Client: My starting design is an antibody Fv against the bacterial toxin Y4kP. How does it sit?

Target: MKIEWLPVAEKNRASQLAYVAERNLWAAIDMGDAIEAAVERLVEHPHIGRLGRREGTRELVVVGTPYVIAYRIESETVVILRLLHGAQRWPRRL

Starting design: VH: EVKLDETGGGLVQPGRPMKLSCVASGFNFRTTFMNWVRQSPEKGLEWVAQIGVGGPDAETYYSDSVKGRFTISRDDSKSSVYLQMNNLRAEDMGIYYCTSLRRSGAYWGQGTLVTVSA VL: DVVMTQTPLSLPVSLGDQASISCRSSQSLQDDNGNSYVHWYLQKPGQSPKLLIYKNSNRASGVPDRFSGSGSGTDFTLKISRVEAEDLGVYFCSQAFYVHLTFGGGTKLEIK

Predicted starting complex, target first:
């Protein structure tokens, strides 16, 4: 499976990691590593995420963090739609 | 195998610019925080700049000694991080390392020497 | 910025001795969960620094168990239980709690 990040999902990741880094740099490093590990699991097992809150999407919790990856599967590509904090209001469209 | 390969160092006169480059391989560059750290006999290890993830939107941070003179940037398509150094001073002299902070191996290149001499 | 004060500057030892290196920070490096964000590096002659200990007490991959880190708040210690020839070099403490990274001045471990 290929991985593709939507521009908004890249911005989600950048913003969340910057926010954490300003408070605890090493925690941001660990969180970045955790996100990468979760995405690698989707390469090997794209259906492991639960069915998402929005139709046609799936959600994978990033273990050890408060974040959730919202994604969909298109042919041989996993498309990362958002990286969201689990306590955050879910956007109406992904 | 992880490699970080710094280039661009050399002799430069005070007040002149210089650009350092670092090419990375063996890890997922686009998801890694990148730093420049310099080393001199007088000051030891001194952090210079950091660039976060997120491509063109990545956050940048600078030590007070270089802020306004140096610019860190990255090109994820080339797995490269850069340091543009303007208005170089004698205090900027030293070995410049490209480094990434990861638990699995805080990786440092071999360094590139910057000599600032009138 | 956080000042990291490292002592001693030079530490002559015999092989097999215990070595102890101190690092003090000008601010607490401890979070609300009790984690301390002090890291230890070894720079061998002619090489770049390599990570030994992260978050005060965790050994990096491949680091022998004769290396240990301890401390809390602002006072931290690296210990080597039995010094071997491959342990010689300059040790640096650092903090990566704040974005503005800072390093100790270094401790040269050398054979007396």
């Amino acid at each position: 499976m290929k991985i593709e990040w939507l521009p908004v999902a890249e911005k989600n990741r950048a913003s969340q990691l910057a926010y954490v880094a300003e408070r605890n740099l090493w925690a941001a490093i660990d969180m970045g590593d955790a996100i990468e590990a979760a995405v690698e699991r989707l390469v090997e097992h794209p259906h492991i995420g639960r069915l998402g809150r929005r139709e046609g999407t799936r959600e994978l919790v990033v273990v050890g963090t408060p974040y959730v990856i919202a994604y969909r599967i298109e042919s041989e590509t996993v498309v990362i739609l958002r990286l969201l904090h689990g306590a955050q209001r879910w956007p109406r469209r992904l | 195998e992880v490699k970080l390969d710094e280039t661009g160092g050399g002799l430069v006169q005070p007040g002149r610019p210089m650009k350092l480059s670092c090419v990375a391989s063996g890890f997922n560059f686009r998801t890694t925080f990148m730093n420049w750290v310099r080393q001199s006999p007088e000051k030891g290890l001194e952090w210079v700049a950091q660039i976060g993830v997120g491509g063109p939107d990545a956050e940048t941070y600078y030590s007070d000694s270089v802020k306004g003179r140096f610019t860190i940037s990255r090109d994820d398509s080339k797995s490269s991080v850069y340091l543009q150094m303007n208005n170089l001073r004698a205090e900027d002299m030293g070995i410049y390392y490209c480094t990434s902070l990861r638990r699995s191996g805080a990786y440092w290149g071999q360094g590139t020497l910057v000599t600032v001499s009138a | 910025d956080v000042v990291m004060t490292q002592t001693p500057l030079s530490l002559p030892v015999s092989l097999g001795d215990q070595a102890s290196i101190s690092c003090r920070s000008s601010q607490s490096l401890q979070d609300d969960n009790g984690n301390s964000y002090v890291h230890w590096y070894l720079q061998k002659p002619g090489q770049s620094p390599k990570l030994l200990i992260y978050k005060n007490s965790n050994r990096a991959s491949g680091v022998p168990d004769r290396f240990s880190g301890s401390g809390s708040g602002t006072d931290f210690t690296l210990k080597i239980s039995r010094v071997e020839a491959e342990d010689l070099g300059v040790y640096f403490c650092s903090q990566a709690f704040y974005v503005h990274l800072t390093f100790g001045g270094g401790t040269k471990l050398e054979i007396k």

Consultant: It lies across a mostly helical patch. The structures and binding outcomes here are all computer predictions, not measurements. Numbering is sequential along each chain; antibody residues are marked heavy or light, and the rest are the target's.

Heavy Phe33 rests on Leu17, Ala21, Leu25 and Ala28. The light chain surrounds Trp26, and its CDR3 backbone hydrogen-bonds to that of Leu25 and Trp26. Heavy Arg102, heavy Arg103 and light Lys55 face the acidic Asp30, Asp33 and Glu36.

Client: What does the first round do, with heavy Arg103 to Tyr and light Phe97 to His?

Consultant: The arginine forms a salt bridge with Asp30; the phenylalanine packs against Asn24 and bonds to Leu25's backbone. The pair is predicted to be harmful. The tyrosine only grazes the target, and the histidine keeps just the backbone bond, so either loss may matter.

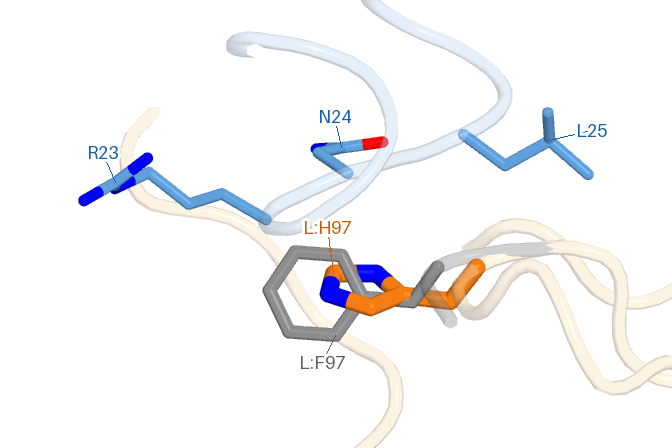
Light Phe97 to His near target Asn24 and Leu25, with the old side chain gray, the new orange and the target blue. Only one of the repeated predictions is pictured each time, with dashes for its possible hydrogen bonds; the text follows the consensus of the predictions, so the two can differ.

Client: And heavy Leu101 to Ile with light Tyr37 to Phe?

Consultant: The leucine touches Ile29, while the tyrosine lies against Asn24 and Trp26 and hydrogen-bonds to Asn24. These are predicted to be harmless, with no real gain. The isoleucine also reaches Trp26, and the phenylalanine still packs, suggesting the hydroxyl is dispensable.

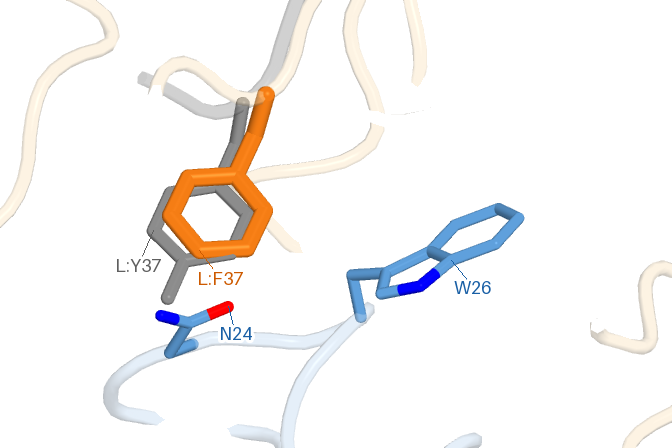
Light Tyr37 to Phe beside target Asn24 and Trp26.

Client: What about heavy Leu101 to Gly, at Ile29, and light Tyr54 to Phe, at Trp26?

Consultant: The prediction is that they are very harmful. No reliable pose emerges, so contacts cannot explain it, though glycine removes a hydrophobic side chain and may loosen the loop.

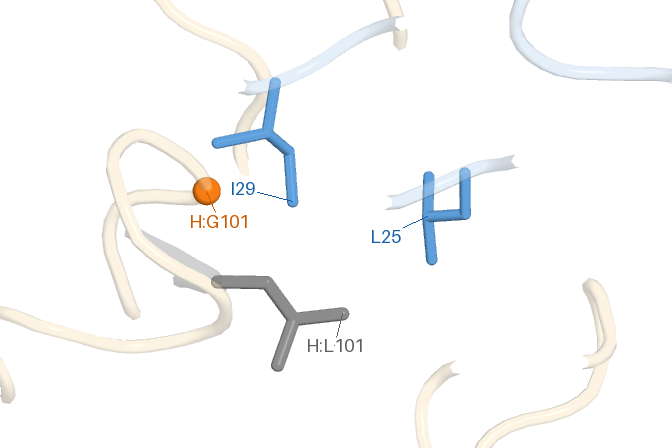
Heavy Leu101 to Gly near target Leu25 and Ile29.

Client: How do heavy Asp57 to Met, light Ala96 to Leu and light Tyr98 to Pro fare?

Consultant: The aspartate brushes Lys11 and the tyrosine Leu25; the alanine packs against Trp26 and bonds to its backbone. This set is predicted to be harmful. The methionine finds no steady partner. The leucine touches Leu25 and Trp26 but loses the backbone bond, while the proline gains one to Leu25, perhaps reflecting a shifted loop.

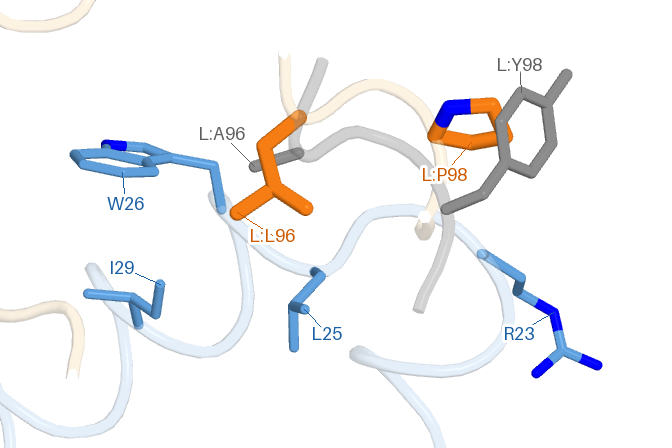
Light Ala96 to Leu and light Tyr98 to Pro near target Leu25 and Trp26.

Client: Take heavy Arg103 to Ser and light Val99 to Ile.

Consultant: The arginine pairs with Asp30, and the valine touches Ala21. Together the substitutions are predicted to be very helpful, and this becomes the parent, the design that subsequent edits build on. The serine hydrogen-bonds to Asp30 and Asp33, with a backbone bond to Asp33 too. The isoleucine spans Ala21, Glu22 and Leu25. A compact donor suits carboxylates and a longer aliphatic chain covers more surface, so both may contribute.

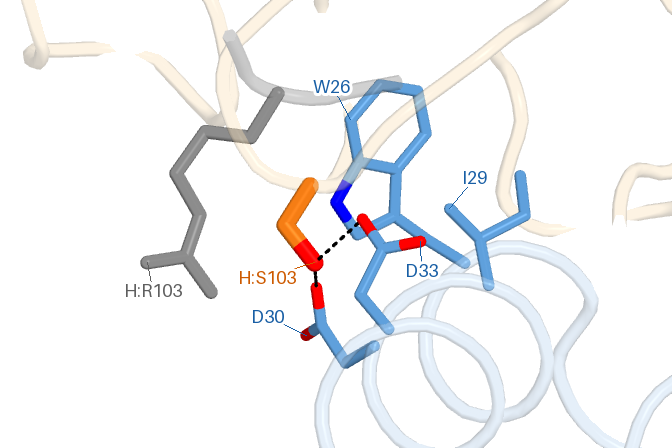
Heavy Arg103 to Ser beside target Asp30 and Asp33.

Client: Then light Phe97 to His, light Ile99 to Trp and light Leu101 to Ile?

Consultant: The phenylalanine sits at Asn24 and Leu25, the isoleucine covers Ala21, Glu22 and Leu25, and the leucine skims Leu25. Expect this to be very harmful. The histidine keeps its contacts and the new isoleucine packs against Leu25, but the tryptophan hardly engages, and heavy Tyr61 loses Glu22. The indole may be too bulky.

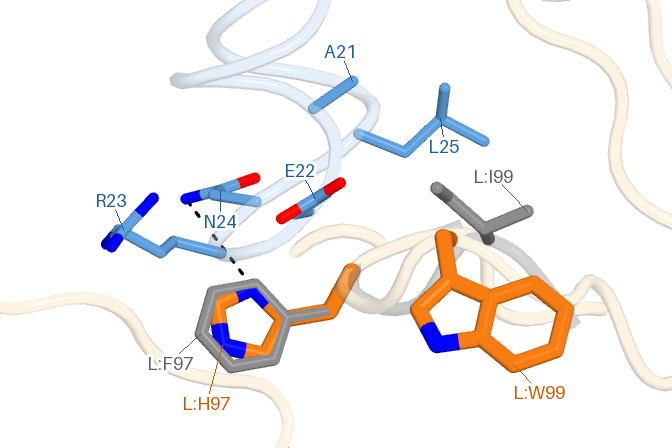
Light Phe97 to His and light Ile99 to Trp along target Ala21 through Leu25.

Client: What of heavy Leu101 to Met, light Tyr37 to Leu and light Tyr98 to Leu?

Consultant: The leucine now touches Trp26 and Ile29, light Tyr37 holds Asn24 and Trp26, and light Tyr98 grazes Leu25. The trio is predicted to be harmless, and the parent stays. The methionine adds Leu25. Light Leu37 keeps only Trp26, but light Asp31 picks up a hydrogen bond to Asn24, possibly compensating.

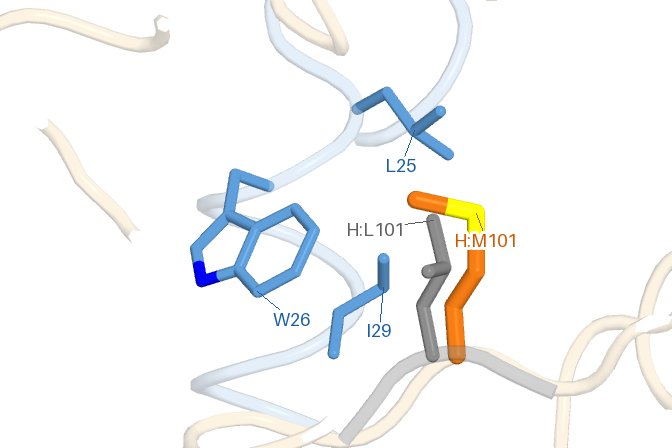
Heavy Leu101 to Met among target Leu25, Trp26 and Ile29.

Client: And heavy Arg30 to Phe, heavy Ser103 to Glu and light Tyr37 to Ser?

Consultant: The arginine pairs with Glu10 near the like-charged Arg13, the serine bonds to Asp30 and Asp33, and the tyrosine holds Asn24 and Trp26. The predicted effect is neutral, so nothing carries forward. The phenylalanine packs against Glu10 and Arg13, and light Ser37 just brushes Trp26. The glutamate keeps the backbone bond to Asp33 but brings its charge near both aspartates. Gains and losses may cancel.

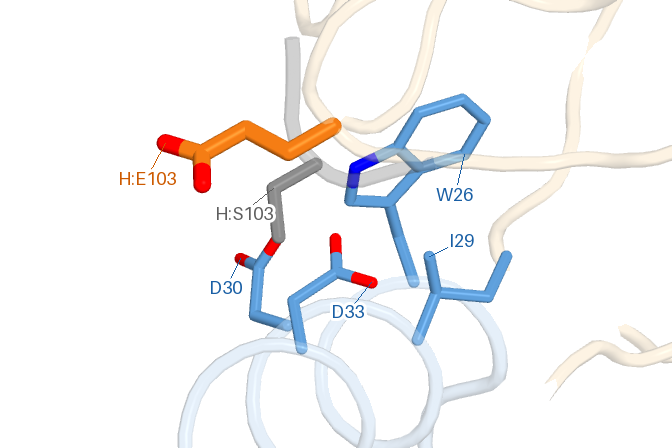
Heavy Ser103 to Glu beside target Asp30 and Asp33.

Client: How about heavy Ser103 to Lys, at those aspartates, with light Phe97 to Leu, at Asn24 and Leu25?

Consultant: That is predicted to be harmful. The leucine preserves the contacts, but the lysine gives up the serine's side-chain hydrogen bonds without forming a salt bridge. Heavy Phe33 and light Ile99 also lose Leu25. Opposite charge alone seems insufficient.

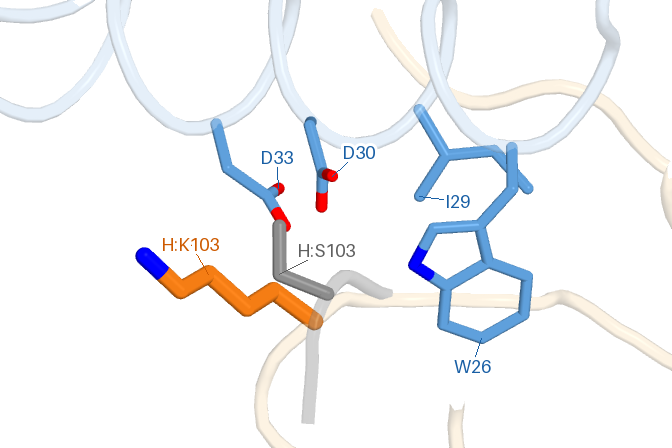
Heavy Ser103 to Lys beside target Asp30 and Asp33.

Client: Consider heavy Glu59 to Asp, heavy Arg102 to Glu and heavy Ser103 to Tyr.

Consultant: The glutamate lies near Glu22, the arginine bridges Asp33 and Glu36, and the serine bonds to both aspartates. A very harmful result is predicted. Heavy Asp59 still faces a like charge, and the tyrosine loses the side-chain hydrogen bonds. Heavy Glu102 trades salt bridges for repulsion from Asp33, plausibly a major cost.

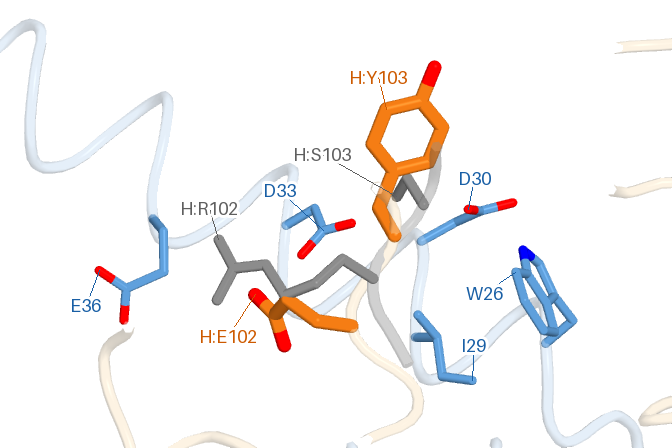
Heavy Arg102 to Glu and heavy Ser103 to Tyr near target Asp30, Asp33 and Glu36.

Client: What comes of heavy Val53 to Leu, heavy Gly55 to Ala and light Phe97 to Leu?

Consultant: The valine touches Leu17, the glycine has no steady partner, and the phenylalanine meets Asn24 and Leu25. This round is predicted to be helpful and supplies the new parent. Heavy Leu53 packs against Arg13 and Ala14 instead, the alanine stays clear, and light Leu97 retains the old contacts. The longer reach at heavy 53 or a stiffer loop might help, but neither is isolated.

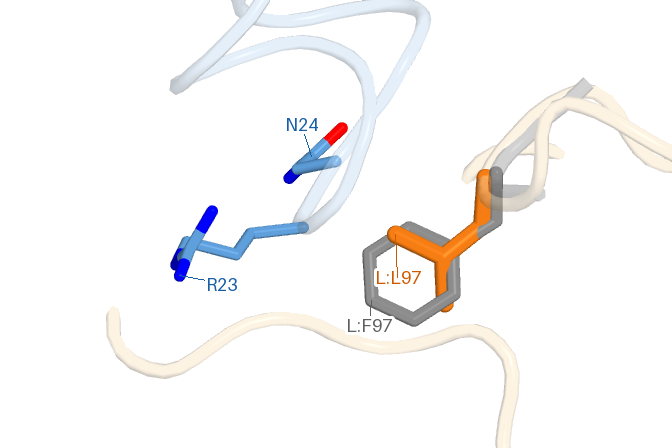
Light Phe97 to Leu near target Arg23 and Asn24.

Client: And heavy Gly54 to Gln, heavy Ser103 to Arg and light Ile99 to Val?

Consultant: The glycine skims Ala14, the serine holds the aspartates, and the isoleucine spans Ala21, Glu22 and Leu25. They are predicted to be harmful. The glutamine makes no lasting contact, the arginine regains Asp30's salt bridge, and the valine scarcely reaches the target. This supports the serine and isoleucine as a pair, though the glutamine clouds the comparison.

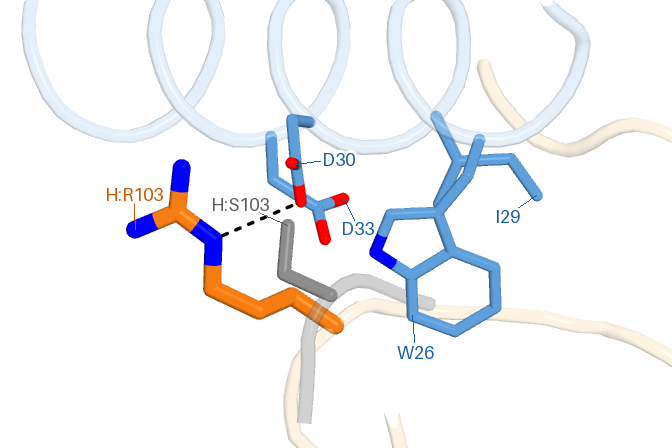
Heavy Ser103 to Arg beside target Asp30 and Asp33.

Client: What about heavy Arg102 to Asp and light Lys55 to Thr?

Consultant: The arginine pairs with Asp33 and Glu36; the lysine pairs with Asp30 and leans on Trp26. The change is predicted to be very harmful. Those salt bridges vanish, the aspartate faces Asp33, and the threonine only grazes Trp26. This acidic patch apparently needs positive partners.

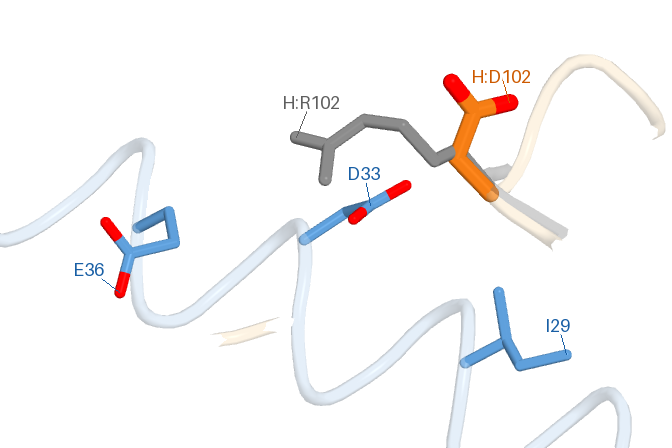
Heavy Arg102 to Asp near target Asp33 and Glu36.

Client: How do heavy Leu101 to Lys, light Asp31 to Ala and light Leu97 to Pro compare?

Consultant: The heavy leucine touches Trp26 and Ile29, the aspartate brushes Asn24, and the light leucine packs there and bonds to Leu25's backbone. Very harmful is the prediction. The alanine changes little, and the lysine keeps the packing but puts charge against hydrophobic residues. Proline, lacking an amide hydrogen, bonds to Asn24's backbone instead. Either the charge or the altered pairing could be responsible.

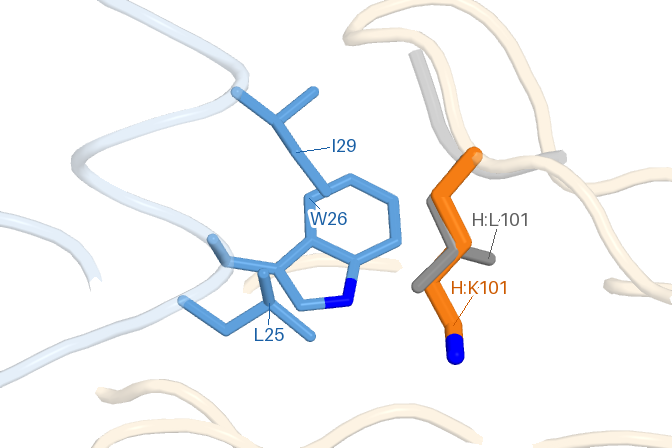
Heavy Leu101 to Lys among target Leu25, Trp26 and Ile29.

Client: And heavy Phe33 to Val with heavy Ser103 to Phe?

Consultant: The ring covers Leu17, Ala21, Ala28 and Ile29, and the serine bonds to the aspartates. These are predicted to be very harmful. With no trustworthy pose, I can only infer that valine is too short or that phenylalanine suits the acidic patch poorly.

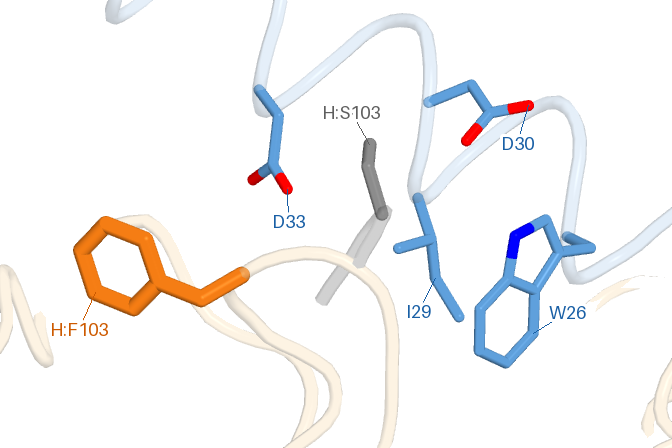
Heavy Ser103 to Phe, laid onto the parent's pose, near target Asp30 and Asp33.

Client: What about heavy Phe33 to Ile, heavy Gly54 to Trp and light Leu97 to Val?

Consultant: The ring covers that same hydrophobic surface, the glycine skims Ala14, and the leucine meets Asn24 and Leu25. The combination is predicted to be very harmful. The isoleucine merely brushes Leu25, and the valine keeps only its backbone bond. The tryptophan reaches Pro7, Glu10 and Lys11, but this peripheral packing seemingly cannot replace what is lost centrally.

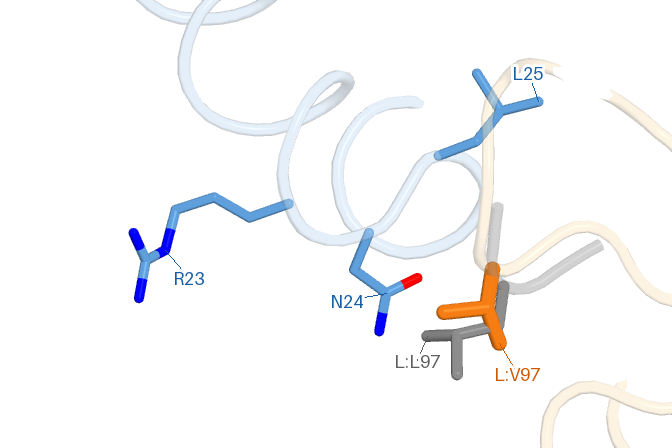
Light Leu97 to Val near target Asn24 and Leu25.

Client: Which design comes out best?

Consultant: The one carrying heavy Leu53, Ala55 and Ser103 with light Leu97 and Ile99. It is predicted to bind far better than the start, with a confidently modelled interface.

Final design: VH: EVKLDETGGGLVQPGRPMKLSCVASGFNFRTTFMNWVRQSPEKGLEWVAQIGLGAPDAETYYSDSVKGRFTISRDDSKSSVYLQMNNLRAEDMGIYYCTSLRSSGAYWGQGTLVTVSA VL: DVVMTQTPLSLPVSLGDQASISCRSSQSLQDDNGNSYVHWYLQKPGQSPKLLIYKNSNRASGVPDRFSGSGSGTDFTLKISRVEAEDLGVYFCSQALYIHLTFGGGTKLEIK

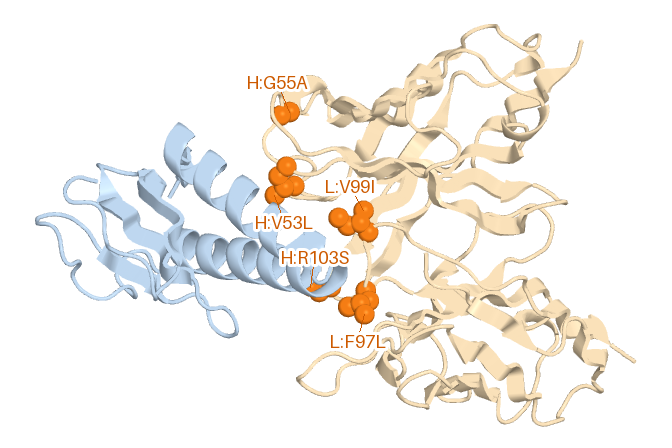
The final complex, with the target pale blue, the antibody pale orange and side chains that differ from the start as orange spheres.

Client: So what does this target want?

Consultant: The predictions, all from combined substitutions, favor hydrophobic cover in the middle: phenylalanine at heavy 33 over Leu17, Ala21, Ala28 and Ile29; leucine, isoleucine or methionine at heavy 101 against Trp26 and Ile29; and isoleucine at light 99. Light Ala96 and Leu97 should keep their backbone bonds to Trp26 and Leu25, whereas light 37 is tolerant.

For Asp30, Asp33 and Glu36, they favor positive charges at heavy 102 and light 55, with serine as a small donor at heavy 103. They argue against acids at heavy 102, aromatics at heavy 103, glycine or lysine at heavy 101, smaller side chains at heavy 33, proline at light 97 and tryptophan at light 99.